Design review of a minibinder against a Burkholderiaceae SnoaL-like domain-containing protein

Target sequence: MTIQSVSTKDVPGAGSVPPTLQRLADELEIIQLRGRYCDLLDSKRWREFVDLFTEDGVFDGIDRVVGKQDIFRFFSEVVPTIADGFWHFCTNGTVMIDGDHAEGRIAMLYLSFGQGRSFVSAGHYDDVLVRTERGWRFCSRKIEFYFYNELKDGFNMASAGRQSARLTS

Starting binder sequence: GSASKEDILDIKVLLIQAKAAGSTPEILEGLRELLADKTPEQLREFLPIAQKSQNKAFIETIEEYLRR

Every structure and effect on binding described here was a computational prediction, and none was measured.

Mutant 1. Phenylalanine in place of Leu9, in the binder's first helix, brought a decline in predicted affinity from the parent (the best design so far, here the starting one). Leucine had rested against the target's Ile82, Gln115, Arg117 and Phe119. The ring kept these neighbours and added Gly114, and binder Ala20 reached target Phe147, but the backbone of binder Lys5 and Glu6 lost its hydrogen bonds to Gln115. The rigid ring may have shifted the helix, and leucine was retained.

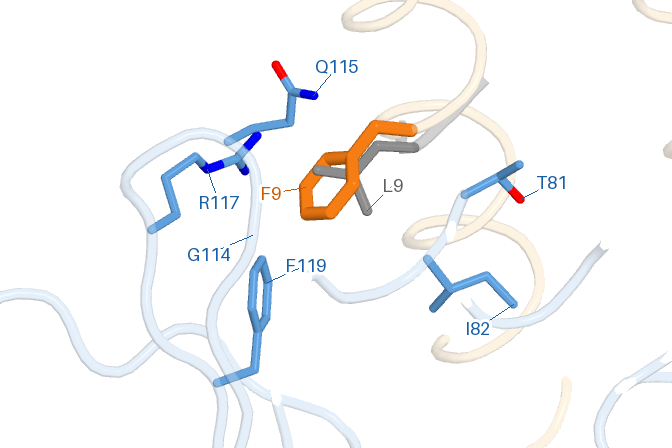
Phenylalanine in place of Leu9, with the old side chain gray, the new one orange, and target residues including Ile82, Gln115, Arg117 and Phe119 blue. Here and below, any dashes link polar atoms that lie close in one sampled model; a bond that most other predictions lack is treated as absent in the text.

Mutant 2. With histidine in place of Lys52, in the third helix, the mutant was predicted to bind more weakly than the parent. Lysine had lain against target Asp63, and histidine kept that contact while adding a hydrogen bond to it. The contacts did not explain the loss, and the change was dropped.

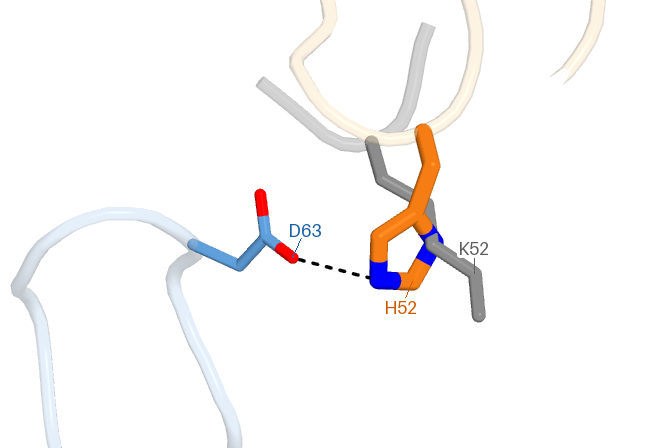
Histidine in place of Lys52, beside target Asp63.

Mutant 3. Introducing leucine in place of Gln17, in the first helix, gave far looser predicted binding. Glutamine had leaned on target Tyr148 and hydrogen-bonded to its backbone, a bond that leucine's side chain cannot make. That was a plausible cause, although the mutant could not be placed reliably on the target. Glutamine stayed.

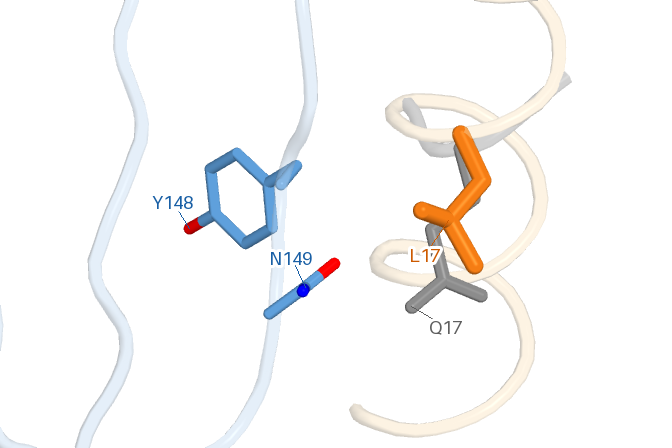
Leucine in place of Gln17, with target Tyr148 and Asn149.

Mutant 4. Once tryptophan stood in place of Ala20, the binder was expected to grip the target more loosely than the parent did. Alanine had fitted against target Phe145 and Tyr146. Tryptophan left Tyr146, spread over Gly61, Ile62, Glu144 and Phe145, and bonded to the backbone of Ile143. Contacts shifted along the first helix, with binder Lys19 leaving target Phe145 and binder Lys12 leaving target Ile82. This suggested that the large ring had disturbed the fit, and it was not kept.

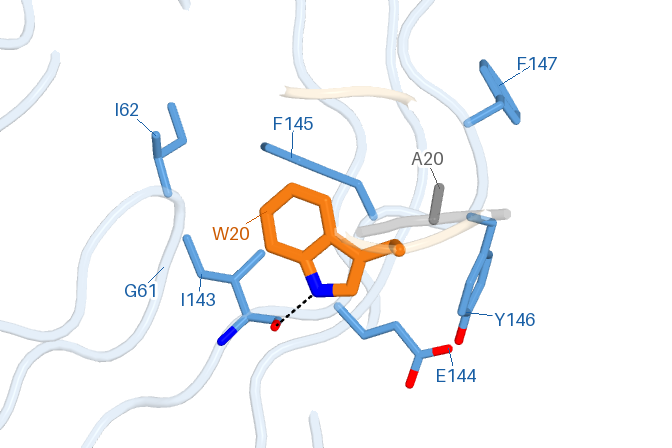
Tryptophan in place of Ala20, among target Gly61, Ile62 and Ile143 through Phe147.

Mutant 5. The predicted outcome for methionine in place of Leu9 and asparagine in place of Asp10 was a gain over the parent. Methionine kept leucine's neighbours and added target Gly114, while asparagine turned a salt bridge with target Arg117 into a hydrogen bond. Binder Lys5 and Glu6 gave up their backbone bonds to target Gln115 but formed salt bridges with Asp84 and Arg117, respectively. Flexible methionine may have settled in better than phenylalanine had, but neither change could be credited alone. Both went forward in the new parent.

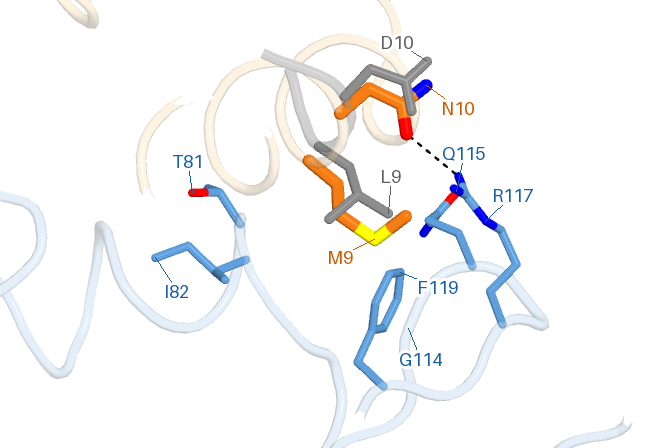
Methionine in place of Leu9 and asparagine in place of Asp10, near target Ile82, Gly114, Gln115, Arg117 and Phe119.

Mutant 6. When arginine was put in place of Glu6, early in the first helix, computed affinity fell steeply. Glutamate had touched target Gln115 and paired with the positive charge of Arg117. No dependable bound arrangement emerged for the mutant, so the fall could not be traced to the reversed charge or to any particular contact. The parent was unchanged.

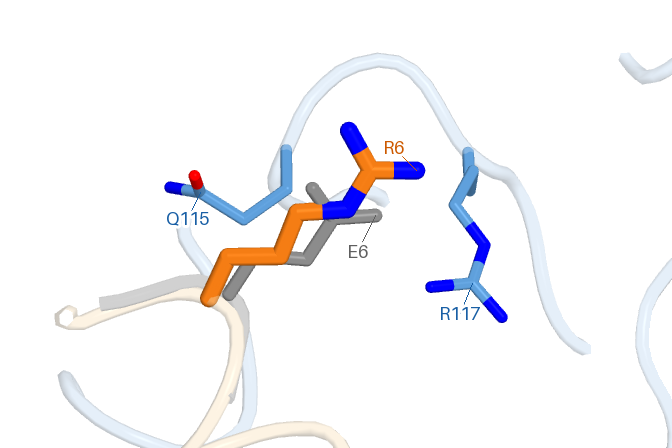
Arginine in place of Glu6, overlaid on the parent's pose beside target Gln115 and Arg117.

Mutant 7. Threonine in place of Glu6, with asparagine in place of Lys52, brought a large decline in predicted affinity. The original side chains had met separate parts of the target, Glu6 at Gln115 and Arg117, and Lys52 at Asp63. The mutant's placement was too uncertain to show what the shorter replacements did or which mattered more, and both were discarded.

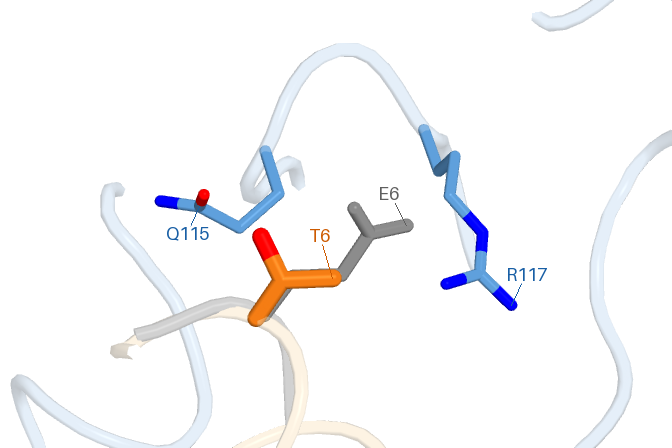
Threonine in place of Glu6, overlaid on the parent's pose beside target Gln115 and Arg117.

Mutant 8. With lysine in place of Leu15 and leucine in place of Lys52, modelled binding was weaker than the parent's. Leu15, in the first helix, had only grazed target Ile62. The new lysine formed a salt bridge with target Asp63, which binder Leu52 now scarcely reached. Binder Lys19 gained a salt bridge to target Asp60, but binder Lys5 and Glu6 lost theirs. Gains at one end of the helix may have come at the other end's expense, and the parent stood.

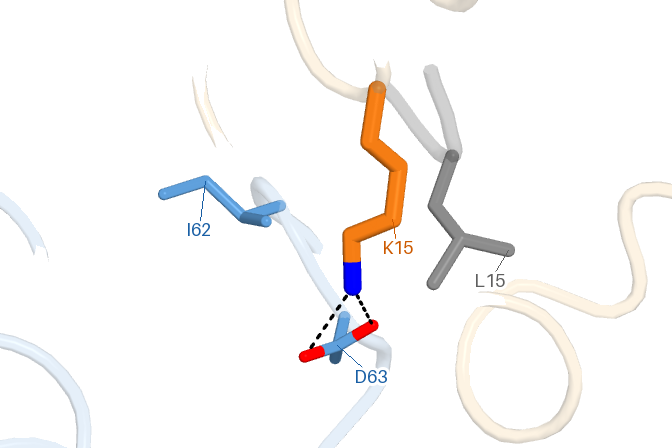
Lysine in place of Leu15, with target Ile62 and Asp63.

Mutant 9. Introducing tryptophan in place of Ile8 and methionine in place of Lys19, both in the first helix, loosened predicted binding. Tryptophan merely brushed target Thr81, as isoleucine had, and methionine kept lysine's packing against target Gly61, Ile62 and Phe145. The losses lay elsewhere: binder Glu6, Ala20 and Ser53 lost their links to target Arg117, Tyr146 and Asp63, respectively. The cost therefore seemed indirect, and neither change was kept.

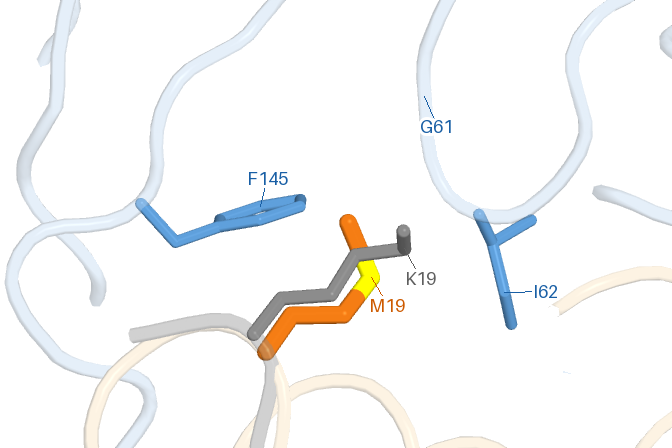
Methionine in place of Lys19, with target Gly61, Ile62 and Phe145.

Mutant 10. Once tyrosine stood in place of Lys12, midway along the first helix, the binder was predicted to grip more tightly than the parent. Lysine had lain across target Ile62 and Ile82 and hydrogen-bonded to Thr81. Tyrosine gave up that bond, kept both isoleucines and reached Val78. An aromatic ring probably suited this nonpolar patch better than a charged chain, even though binder Met9 lost touch with Ile82 and binder Lys52 with Asp63. This mutant became the parent.

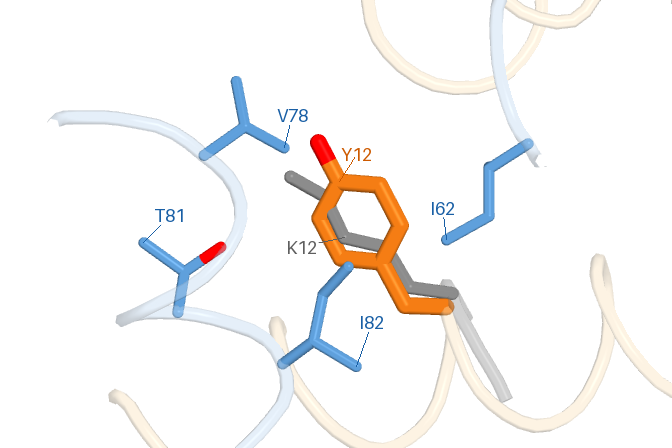
Tyrosine in place of Lys12, among target Ile62, Val78, Thr81 and Ile82.

Mutant 11. The computed outcome for tryptophan in place of Gln17 was a large loss against the new parent. Like glutamine, tryptophan lay against target Tyr148 and bonded to its backbone, although binder Glu6 slipped off target Gln115 and binder Ala20 off target Tyr146. Glutamine's slim shape may have mattered as well as its bond, but these modest differences did not account for so large a loss. Glutamine was retained.

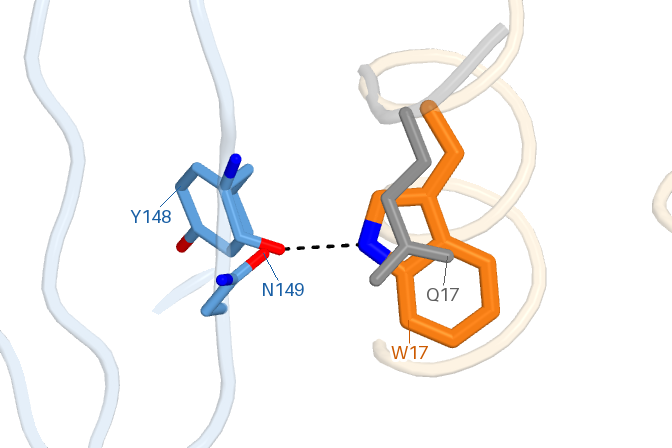
Tryptophan in place of Gln17, with target Tyr148 and Asn149.

Mutant 12. When arginine was put in place of Val13 and phenylalanine in place of Gln17, predicted affinity dropped sharply. Valine, in the first helix, had nestled against the rings of target Phe119 and Tyr148. The mutant gave no trustworthy complex to inspect. A long, charged side chain on that aromatic surface could have been responsible, as could the loss of glutamine's hydrogen bond, and neither change went forward.

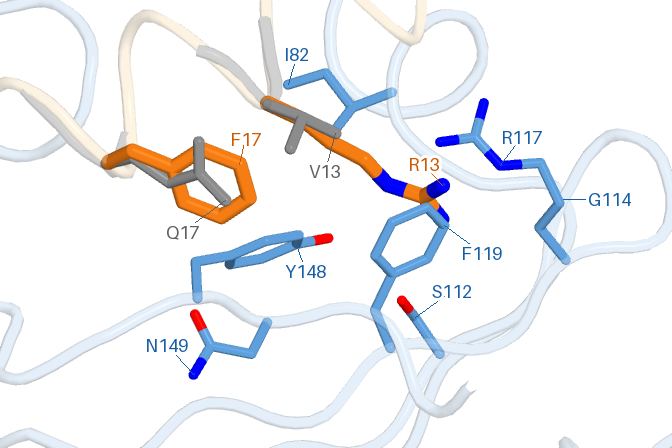
Arginine in place of Val13 and phenylalanine in place of Gln17, overlaid on the parent's pose near target Arg117, Phe119, Tyr148 and Asn149.

Mutant 13. Leucine in place of Glu6 produced no real departure from the parent's predicted affinity. Leucine still rested on target Gln115 but could not form the salt bridge with Arg117, which suggested that the bridge was dispensable in this parent. With nothing gained, glutamate stayed.

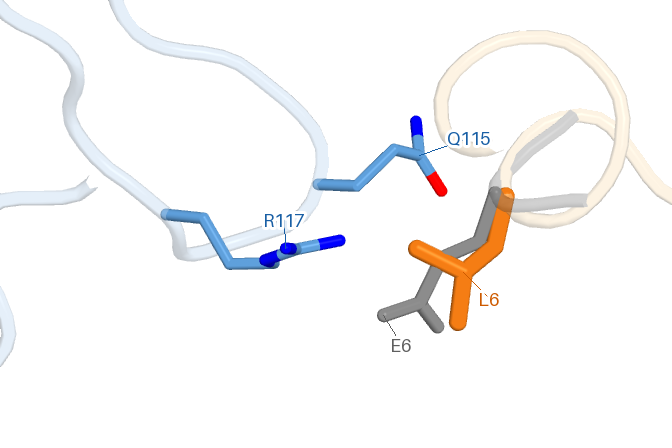
Leucine in place of Glu6, beside target Gln115 and Arg117.

Mutant 14. With arginine in place of Lys19 and glutamate in place of Ala20, the mutant was predicted to bind far more weakly than the parent. Lysine had bonded to the backbone of target Gly61 and Ile62 and lain against Ile62 and Phe145. Arginine left Ile62, adding a salt bridge to Asp60 and bonds to the backbone of Asp60 and Ile143. Glutamate kept alanine's contact with Phe145 but lost Tyr146. The new polar links perhaps could not repay the lost packing or a charge beside an aromatic ring. Both changes were dropped.

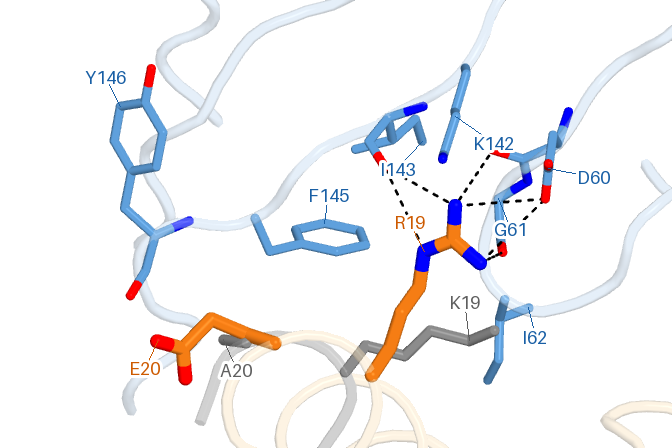
Arginine in place of Lys19 and glutamate in place of Ala20, near target Asp60, Gly61, Ile62, Ile143, Phe145 and Tyr146.

Mutant 15. Introducing glutamine in place of both Glu6 and Ser53 led to looser modelled binding. Serine, in the third helix, had hydrogen-bonded to the backbone of target Ile62 and, through its own backbone, to Asp63. Binder Gln53 bonded to both residues and also pressed against Ile62, while binder Gln6 only skimmed target Gln115 and Arg117. This mixture of gains and losses offered no clear cause, and the parent remained.

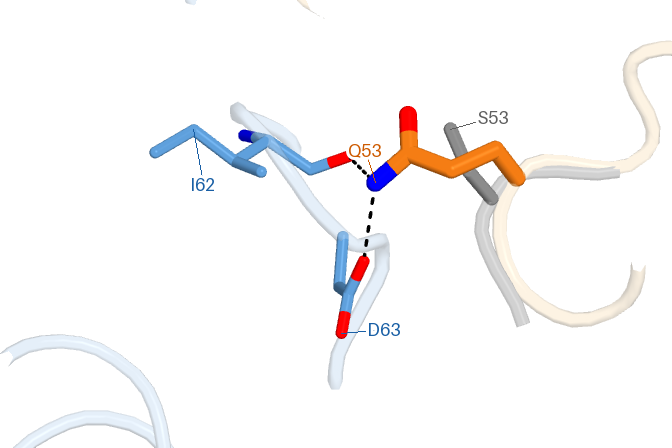
Glutamine in place of Ser53, with target Ile62 and Asp63.

Mutant 16. Once lysine stood in place of Glu6 and isoleucine in place of Tyr12, the binder was expected to grip far more loosely than the parent. Lysine lost the salt bridge to target Arg117 and hardly reached Gln115. Isoleucine kept target Ile62 and Ile82 but fell short of Val78, and binder Ser53 lost its bond to target Asp63. Poorer coverage of the nonpolar patch was a plausible cause, though the changes came together. Neither was kept.

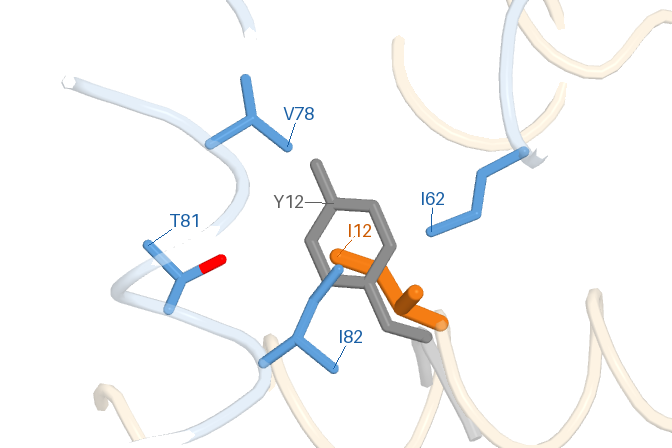
Isoleucine in place of Tyr12, among target Ile62, Val78, Thr81 and Ile82.

Mutant 17. The predicted outcome for arginine in place of Glu6, now in the parent carrying Tyr12, was a wash. Arginine gave up the salt bridge and sat near the like charge of target Arg117, but hydrogen-bonded to the backbone of Gln115. The same change had been very costly in mutant 6, so Tyr12 may have made the interface more tolerant. Arginine was not adopted.

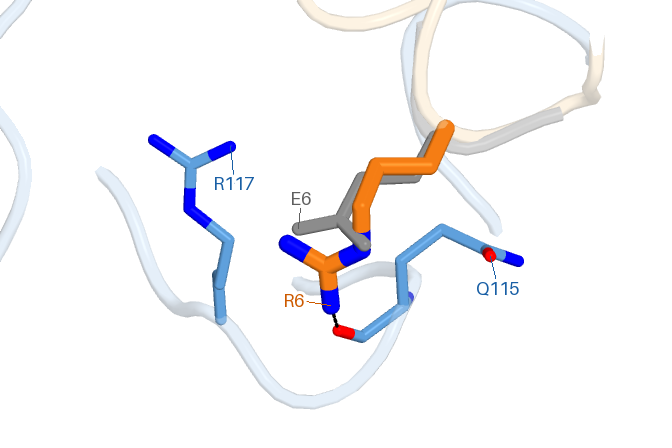
Arginine in place of Glu6, beside target Gln115 and Arg117.

Mutant 18. When lysine was put in place of Glu6 and glutamine in place of Asn10, computed affinity held at about the parent's level. Lysine again lost the salt bridge and only grazed target Gln115. Glutamine preserved the hydrogen bond to target Arg117, and binder Met9 regained target Ile82. Tolerance of lysine here pointed to the removal of tyrosine as the likelier problem in mutant 16. The parent was retained.

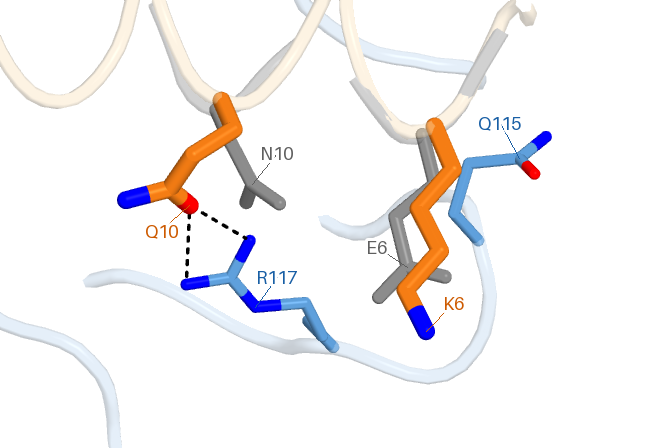
Lysine in place of Glu6 and glutamine in place of Asn10, beside target Gln115 and Arg117.

The best design overall was mutant 10, which carried methionine in place of Leu9, asparagine in place of Asp10 and tyrosine in place of Lys12. It was predicted to bind far better than the starting design, and its interface was modelled with confidence.

Final binder sequence: GSASKEDIMNIYVLLIQAKAAGSTPEILEGLRELLADKTPEQLREFLPIAQKSQNKAFIETIEEYLRR

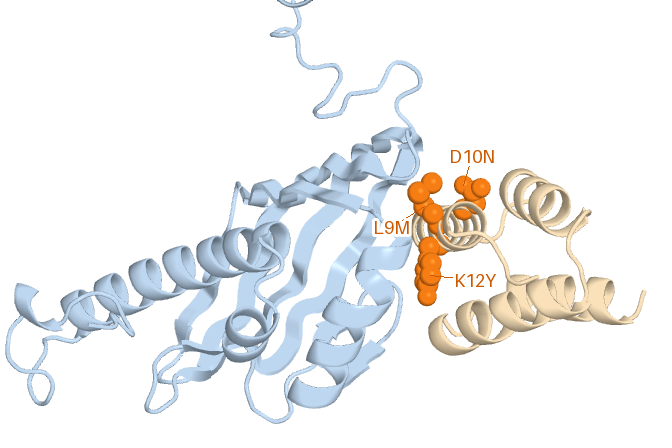
The whole final complex, with the target pale blue, the binder pale orange, and the changed side chains Met9, Asn10 and Tyr12 as orange spheres.

The predictions favored a binder whose first helix laid a largely nonpolar face on the target. Position 12 did best with an aromatic side chain long enough to span target Ile62, Val78 and Ile82. Flexible Met9 and neutral, polar Asn10 were favored as a pair around target Arg117. Binder Val13 and Ile16 together covered target Ile62, Phe119, Phe145 and Tyr148, although Val13 was never changed alone and Ile16 was never changed at all. Further along, the preference was for glutamine at 17, bonded to the backbone of target Tyr148, and small alanine at 20, against Phe145 and Tyr146. Binder Lys19 and Ser53 hydrogen-bonded to the target loop from Gly61 to Asp63.

The predictions argued against large rings at binder positions 9, 17 and 20, and against leucine at 17. Every mutant that replaced Val13, Lys19, Lys52 or Ser53 also lost ground, though most carried a second change. Position 6 accepted nonpolar or positive side chains in several mutants once Tyr12 was present, but offered no gain. Extra hydrogen bonds and salt bridges were a poor guide by themselves, since several mutants that added them were predicted to bind more weakly.